Fitting an antibody Fv to a TRAM domain-containing protein

The starting design was an antibody Fv set against a TRAM domain-containing protein from Natrialbaceae. All structures and outcomes here were computed, so every statement about binding is a prediction rather than a measurement.

Target: MTELTIPRDAGTEEASALVKEHVAVGDKVEIREADRTGGDDVAMTGEVTGIEPGYLELDGQSPKNGSPRYDEIRTVTRVDAETGGH

Starting design: VH: QVQLVQSGAEVKKPGSSVKVSCKASGGTLSVYPVGWVRQAPGQGLEWVGSVYPISGTANYARKFQGRVTITADKSSNIAYMELTSLRFEDTAVYYCARAIILTDVDLDGDLSYRITVWGQGTTVTVSS VL: QSALTQPPSASGSPGQSVTISCTGTYNNIGRANFVSWYQQHAGKVPKLMIFEVSRRGSGVPDRFSGSKSGNTASLTVSGLQAEDEADYYCSSFDSSESVLVFGGGTKLTVL

Computed backbone of the complex, before any changes:
């Protein structure tokens, strides 16, 4: 599994550019977001269904319901690289 | 779109130093590793080293250790490569490159360098 | 001496397939799936064609493909076209040296 880490100082445009270079529509990903209250990172998984200007669409969901905004993303891991299996 | 524009060609004598600049436009270098790759006439690509602008941490190929310094100025969006004690064999085109570094979740210490943006190159000629 | 070994040249006729090999060690090719391939036309800057062994770079046509077996990576150019004539470099991270390394390059000629 290949992981992209978004630098803490990245703005939305920089984070968006990094994500767009790392994923494509149809990829299965695990996204970790920084918890704004200082707690543990929030993890979510899904299939990329859209690469939108402000957010990464997972499973056709809205930004409020499981599709992360680029400026909230800490890591993006591609998880669709299975070896030898069906 | 990010573009990398390098300083102009240099003609240097053996034993001197050269400092090549690399300015980003249309984006920032601050969050990306900046690498340097050289190519001697008729030869292949050779990695020189890199810097992480955020931390200022640099890493150099063993061949250049002790003669090269790679830095970045986050405020001006410019990276630099300085090579000292120049020799005739340092004659080459020097490219700066913006890299993306990826990690393998299951393997410690393994890195992927993906170079999608290259500067136009700076020709350094070492002659007497 | 390059850390990664490529044949110095390769050739094919238009419409044929050509495969370029890149042989290294466990620490630079075999261990991880991080091999990249760069195309360089004469007088031009390099262009990323393949990354992570088999993923195509942006705007790279389907006829470019990559694979790896053991410590050998391969770039295959199918449906060879005149514009594919260029130098090709493999690249990977060497975990024992903690640096990026390149192959010596392969000059691809379209006959």

The prefixes H: and L: mark the binder's heavy and light chains, numbered sequentially along each chain, and unprefixed residues belong to the target. Each mutant was built on the best design so far, called the reference, and compared with it.

At the start, CDR-H1 lay across loop residues Pro7 and Asp9 and helix residues Glu14 and Leu18. CDR-H3 covered Leu18, Glu21 and His22, with H:Arg98 forming a salt bridge to Glu21. It also ran along the target's N-terminus, where H:Thr103 and H:Val105 made backbone hydrogen bonds to Glu3 and Met1. In CDR-L2, L:Glu52 engaged Thr2 and Arg78, and L:Arg55 paired with Asp27.

1. H:S30P + H:I54L + H:I100L + H:D106I was annotated as reducing predicted affinity. In the reference, H:Ile100 rested against Leu18 and Glu21, while H:Ser30 grazed Glu14, H:Ile54 grazed Pro7 and Asp9, and H:Asp106 grazed Met1. The mutant could not be placed reliably, so there were no new contacts to read and no single mutation to blame. The starting design remained the reference.

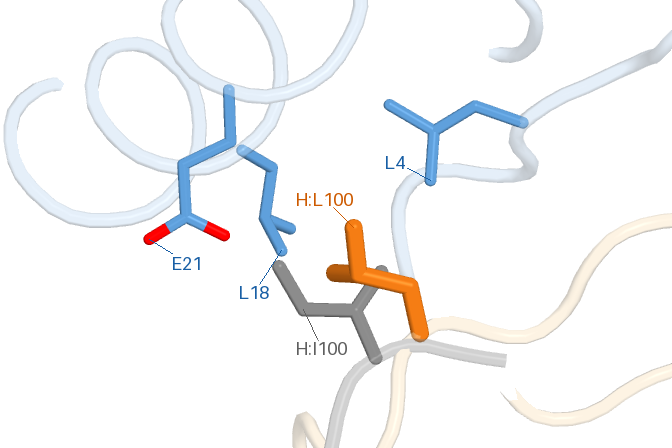
H:I100L near Leu4, Leu18 and Glu21, with the old side chain gray, the new one orange and target residues blue. Throughout, dashed lines are the polar contacts of just the one model drawn; the discussion ignores those that don't recur across predictions.

2. The predicted interaction between the target and the H:L102V variant benefited. In CDR-H3, the leucine had touched Thr2, Leu4 and His22. The valine gave up His22 and lay along Thr2, Glu3 and Leu4. A shorter, β-branched side chain favors extended backbone, which may have suited a loop running beside a target strand. This mutant became the reference.

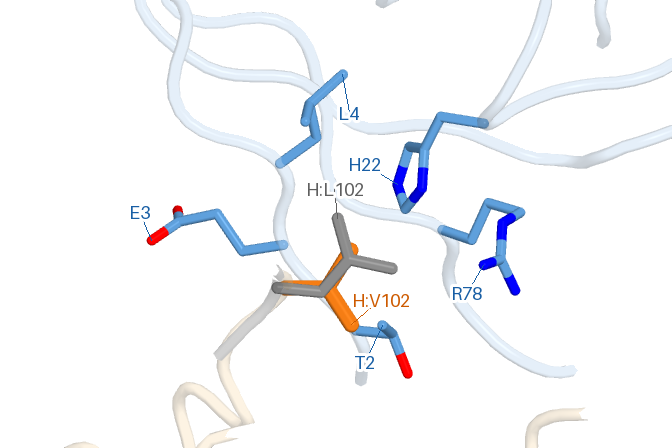
H:L102V with Thr2, Glu3, Leu4, His22 and Arg78.

3. According to the prediction, H:V105N + H:T116Y made the binder far worse at holding the target. H:Val105 had hydrogen-bonded to the Met1 backbone and nestled against Met1 and Glu3, whereas H:Thr116 only brushed Glu21. No dependable pose emerged for the mutant. Polar asparagine may have spoiled the packing, or bulky tyrosine may have crowded the base of CDR-H3. Neither was kept.

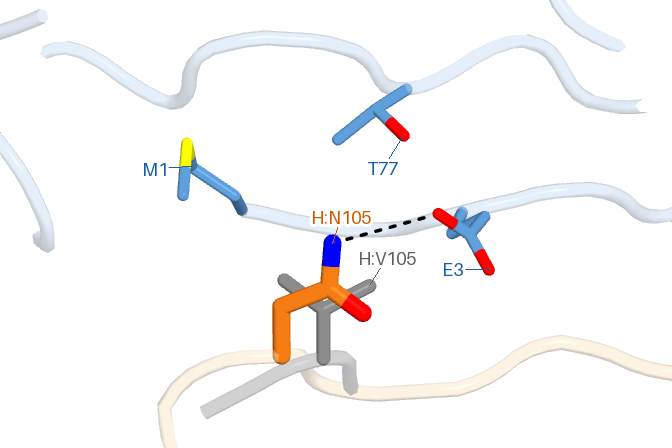
H:V105N with Met1, Glu3 and Thr77.

4. For the binder carrying H:I54L + H:I100L + H:D106T, predicted association was favored over the reference. H:Leu100 reached Leu4, Glu21 and His22, where isoleucine had met only Glu21. In CDR-H2, position 54 moved its contact from Asp9 to the nonpolar ring of Pro7. H:Thr106 traded the aspartate's hydrogen bond to the Met1 backbone for packing against that residue, and H:Thr103 gained a hydrogen bond to the Glu3 backbone. All three mutations were carried forward. Both leucines had also appeared in mutant 1, so that result probably reflected their partners or the earlier background.

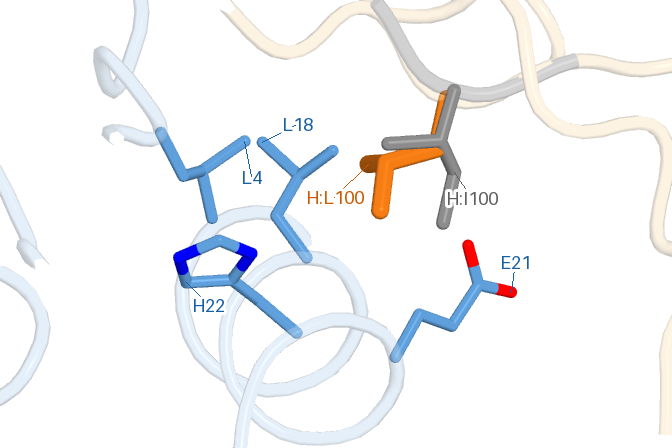
H:I100L with Leu4, Leu18, Glu21 and His22.

5. H:D110V + L:V99I was annotated as neutral for predicted affinity. Neither position, in CDR-H3 and CDR-L3 respectively, touched the target consistently before or after. Added packing elsewhere, of H:Val102 against Glu3 and Leu4 and of L:Phe34 against Thr2, brought no clear benefit. The reference stood.

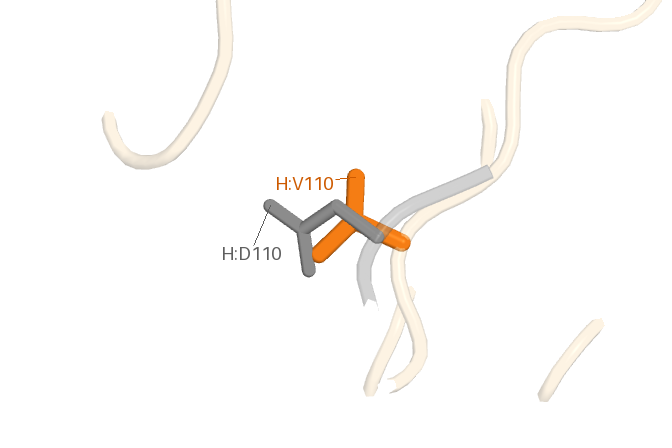
H:D110V, with no target residue near enough to draw.

6. The predicted interaction between the target and the H:Y32E + H:L54F + H:R98S variant suffered badly. H:Tyr32 had covered Leu18 and Glu21. Glutamate still met Leu18 but put a negative charge beside Glu21, just as H:Ser98 gave up the salt bridge to that residue. H:Phe54 lay against Asp9 instead of Pro7. Replacing attraction with repulsion at Glu21 was the likeliest cause, although the mutations were not separated. The mutant was discarded.

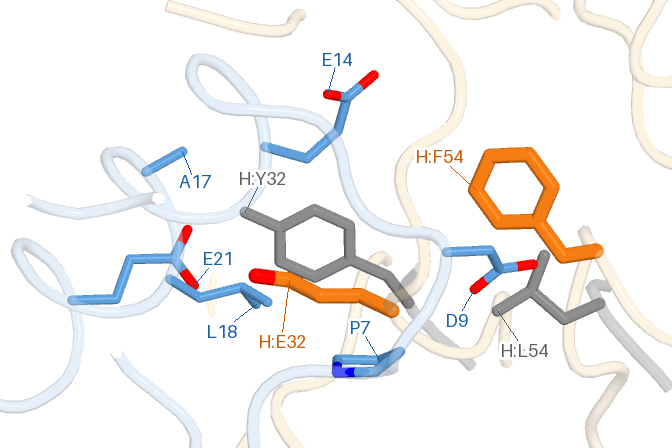
H:Y32E and H:L54F with Pro7, Asp9, Glu14, Ala17, Leu18 and Glu21.

7. According to the prediction, H:Y32S + H:R98Y + H:L100E made the binder much worse at holding the target. All three original residues had met Glu21, with H:Tyr32 also covering Leu18 and H:Leu100 reaching Leu4 and His22. The mutant had no trustworthy placement. It removed an aromatic ring and a positive charge while introducing an acid at a site facing Glu21, which plausibly undid this patch. The reference was retained.

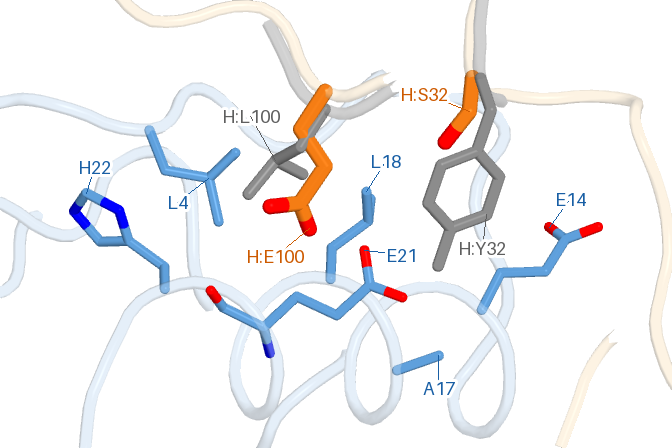
H:L100E and H:Y32S laid onto the earlier design's pose, with Leu4, Glu14, Ala17, Leu18, Glu21 and His22.

8. For the binder carrying H:L100I, predicted association was disfavored relative to the reference. The isoleucine touched Leu18 and Glu21 but lost Leu4 and His22. Also lost were the hydrogen bonds from H:Ser30 to Glu14 and from H:Thr103 to the Glu3 backbone, and the contact of H:Val31 with Leu18. This reversal isolated one mutation from mutant 4 and supported leucine, which stayed. Since the two residues are isomers, shape presumably mattered: leucine branches farther from the backbone and seemed to fit better between strand and helix.

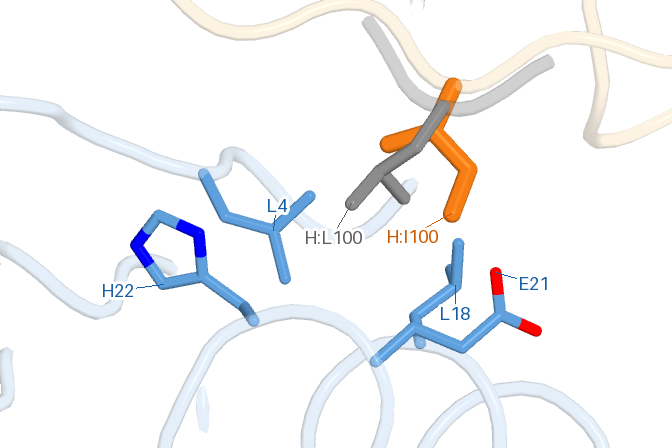
H:L100I with Leu4, Leu18, Glu21 and His22.

9. H:T28G + H:Y32L + H:Y52N + H:L54A was annotated as lowering predicted affinity. Position 28 skimmed Glu14 either way. H:Leu32 only grazed Pro7, Glu14 and Leu18, where tyrosine had sat firmly on Leu18 and Glu21. H:Asn52 lost a faint contact with Pro7, and H:Ala54 lost a fuller one. The pose shifted, and H:Ser30, H:Val31 and H:Leu100 let go of Glu14, Leu18 and His22, respectively. Together, the smaller side chains probably left too little surface to seat the binder. None was kept.

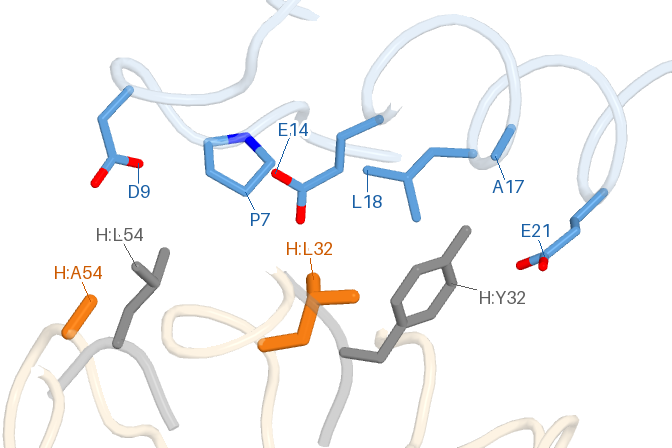
H:Y32L and H:L54A with Pro7, Asp9, Glu14, Ala17, Leu18 and Glu21.

10. The predicted interaction between the target and the H:S30R + H:S112G variant improved. H:Ser30 had hydrogen-bonded to Glu14. Arginine formed a salt bridge there and also reached the Asp9 backbone, a natural fit for a long cation beside an acidic patch. Position 112 stayed clear of the target. H:Val102 gained contact with Glu3 and Leu4, while H:Thr103 lost a hydrogen bond to the Glu3 backbone. Arginine was the likelier contributor, though it was not tested alone. Both mutations entered the reference.

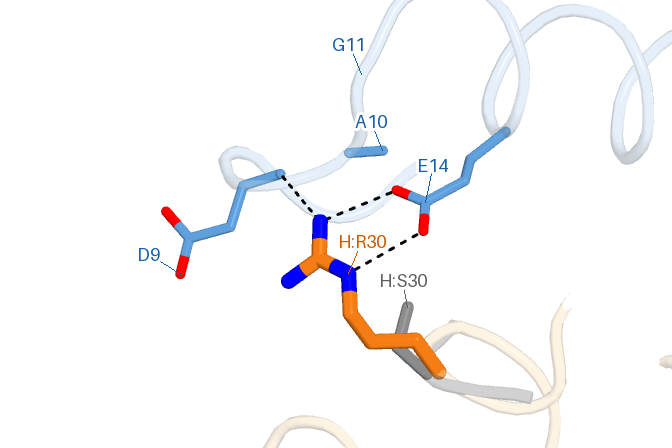
H:S30R with Asp9, Ala10, Gly11 and Glu14.

11. According to the prediction, H:T57E made the binder no better or worse at holding the target. Neither side chain at this CDR-H2 position made lasting contact, so the added charge was probably too distant to matter. The threonine stayed.

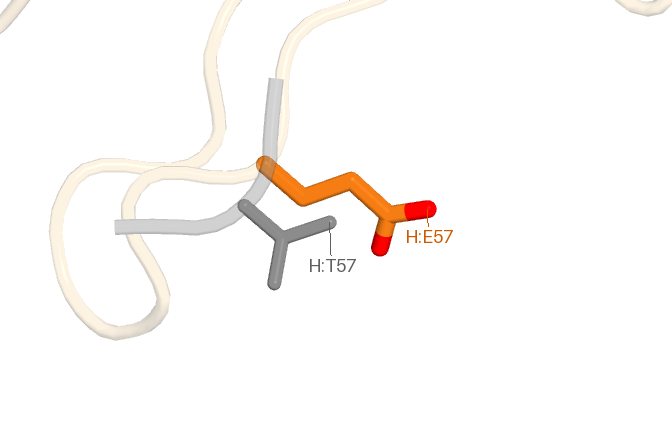
H:T57E, with no target residue within drawing range.

12. For the binder carrying L:V99I, predicted association was on par with the reference. As in mutant 5, both valine and isoleucine lay away from the target, leaving the extra carbon nothing to bury against it. The reference was unchanged.

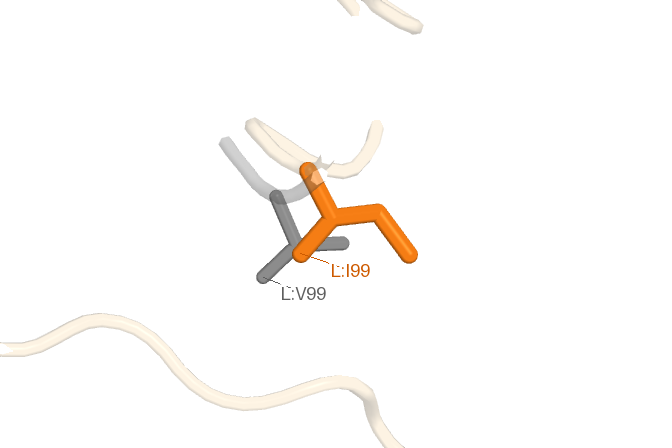
L:V99I, with no target residue close enough to show.

13. H:Y32H + H:L54H + L:F34R + L:E52D was annotated as sharply reducing predicted affinity. H:His32 kept the tyrosine's contact with Leu18 and its hydrogen bond to Glu21, but no longer packed against Glu21. The shorter L:Asp52 kept the Arg78 salt bridge but lost both its hydrogen bond and its packing with Thr2. Meanwhile H:His54 and L:Arg34 preserved their predecessors' contacts and added hydrogen bonds to Asp9 and Thr2, respectively, and H:Arg30 gained a salt bridge to Asp9. The new polar contacts may not have repaid the lost packing, but the contacts did not fully explain so large a drop. The mutant was set aside.

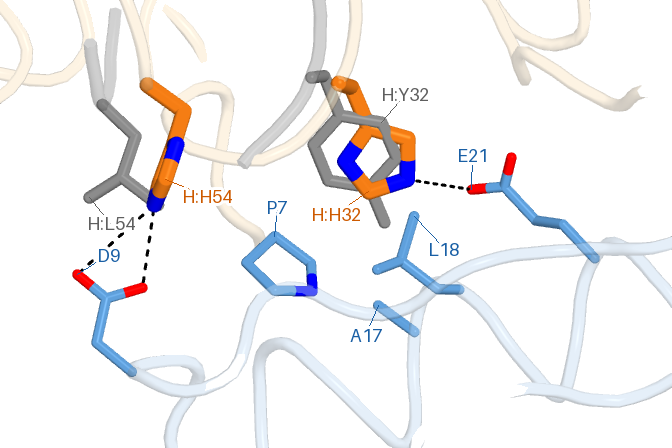
H:Y32H and H:L54H with Pro7, Asp9, Ala17, Leu18 and Glu21.

14. The predicted interaction between the target and the H:P33V + H:L107V + H:Y113L + L:G57A variant benefited. None of these positions made steady contact before or after. Elsewhere, H:Thr28 gained a hydrogen bond to Glu14, H:Arg30 a salt bridge to Asp9, and H:Thr116 a hydrogen bond to Glu21, while H:Leu100 and H:Val102 released Leu4. The effect was presumably indirect, through loop shape, and could not be assigned to one mutation. All four were carried forward.

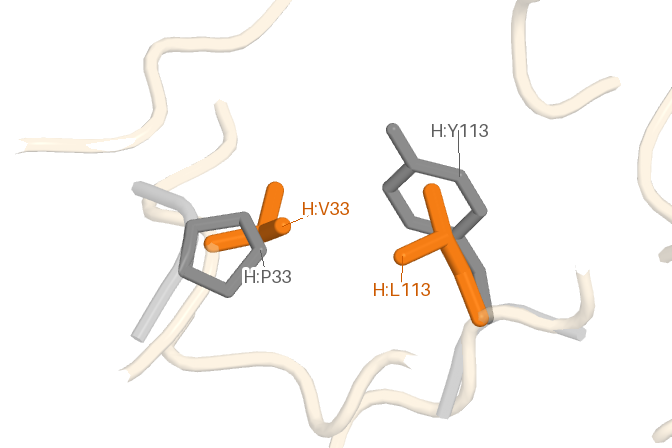
H:P33V and H:Y113L, with no target residue near enough to draw.

15. According to the prediction, H:V31H + H:R114H + L:E52W made the binder far worse at holding the target. H:Val31 had fitted against Pro7, Glu14 and Leu18, H:Arg114 had hydrogen-bonded to the Glu21 backbone, and L:Glu52 had held Thr2 and Arg78. No reliable complex was obtained. Tryptophan could not replace the salt bridge to Arg78, and histidine may have lacked arginine's reach, but the cause remained unresolved. The reference stood.

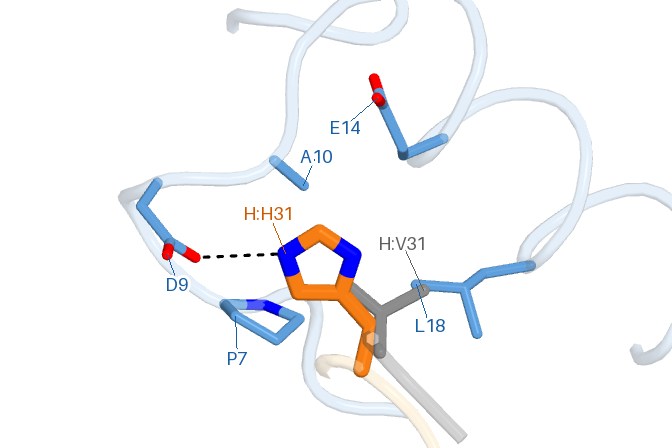
H:V31H with Pro7, Asp9, Ala10, Glu14 and Leu18.

16. For the binder carrying H:R30K + H:V31I + H:D104R, predicted association was disfavored relative to the reference. Lysine kept the Glu14 salt bridge but lost arginine's salt bridge and backbone hydrogen bond to Asp9. H:Ile31 matched the valine's contacts, and H:Arg104 paired with Asp80 where aspartate had just brushed Met1. H:Thr28, H:Leu100 and H:Thr116 lost their respective links to Glu14, His22 and Glu21. Arginine's broad guanidinium group may have been better able to span Asp9 and Glu14. These mutations were dropped.

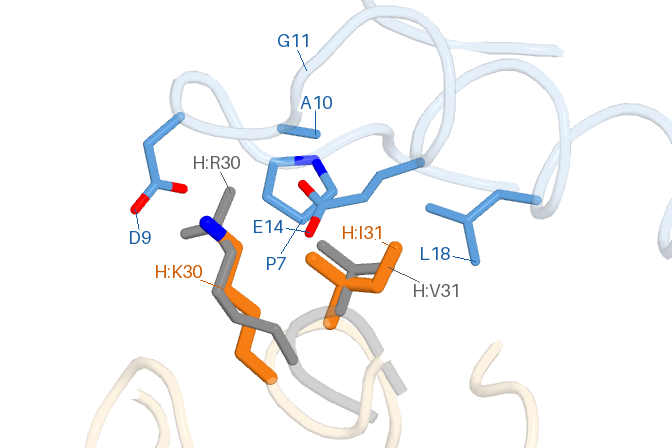
H:V31I and H:R30K with Pro7, Asp9, Ala10, Gly11, Glu14 and Leu18.

17. H:V31Y + H:L54H was annotated as leaving predicted affinity about the same. Tyrosine kept the valine's contacts, extended to Asp9 and Ala10, and hydrogen-bonded to both the side chain and backbone of Asp9. H:His54 stayed on Pro7 and exchanged packing against Asp9 for a hydrogen bond. H:Val102 regained Leu4, but H:Thr28 left Glu14 and H:Arg30 lost the Asp9 backbone, so gains and losses may have cancelled. This also suggested that H:His54 alone was unlikely to explain mutant 13. The reference was retained.

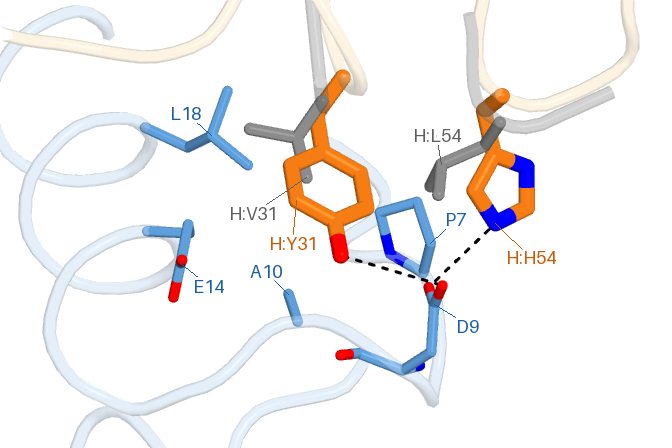
H:V31Y and H:L54H with Pro7, Asp9, Ala10, Glu14 and Leu18.

The best design was mutant 14, which also carried the mutations of mutants 2, 4 and 10. It was predicted to bind far better than the start, with a confidently modelled interface.

Final design: VH: QVQLVQSGAEVKKPGSSVKVSCKASGGTLRVYVVGWVRQAPGQGLEWVGSVYPLSGTANYARKFQGRVTITADKSSNIAYMELTSLRFEDTAVYYCARALIVTDVTVDGDLGLRITVWGQGTTVTVSS VL: QSALTQPPSASGSPGQSVTISCTGTYNNIGRANFVSWYQQHAGKVPKLMIFEVSRRASGVPDRFSGSKSGNTASLTVSGLQAEDEADYYCSSFDSSESVLVFGGGTKLTVL

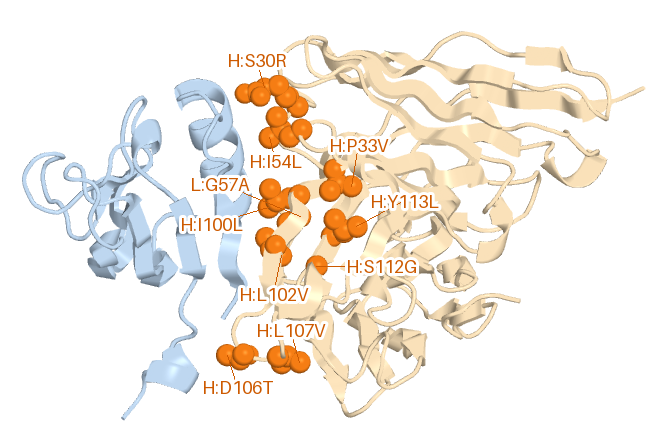
The final complex, with the target pale blue, the binder pale orange and side chains differing from the start as orange spheres.

The predictions favored a binder that met the target's acidic residues with positive charge and hydrogen-bond donors: H:Arg30 spanning Asp9 and Glu14, and H:Arg98 and H:Tyr32 at Glu21, supported by H:Thr28, H:Arg114 and H:Thr116. They favored well-fitted nonpolar side chains alongside these, with H:Val31 and H:Leu54 at Pro7, the H:Tyr32 ring over Leu18, and leucine rather than isoleucine at H:100. Along the N-terminus, the preferred design had compact H:Val102 and H:Val105, backbone pairing through H:Thr103 and H:Val105, and L:Glu52 long enough to reach both Thr2 and Arg78, with L:Arg55 at Asp27. Positions H:31 and H:54 tolerated polar rings in one combination, without gain. The changes to avoid, inferred mostly from combined mutations, were acids facing Glu21, removal of H:Arg98, smaller residues at H:32 and replacement of L:Glu52.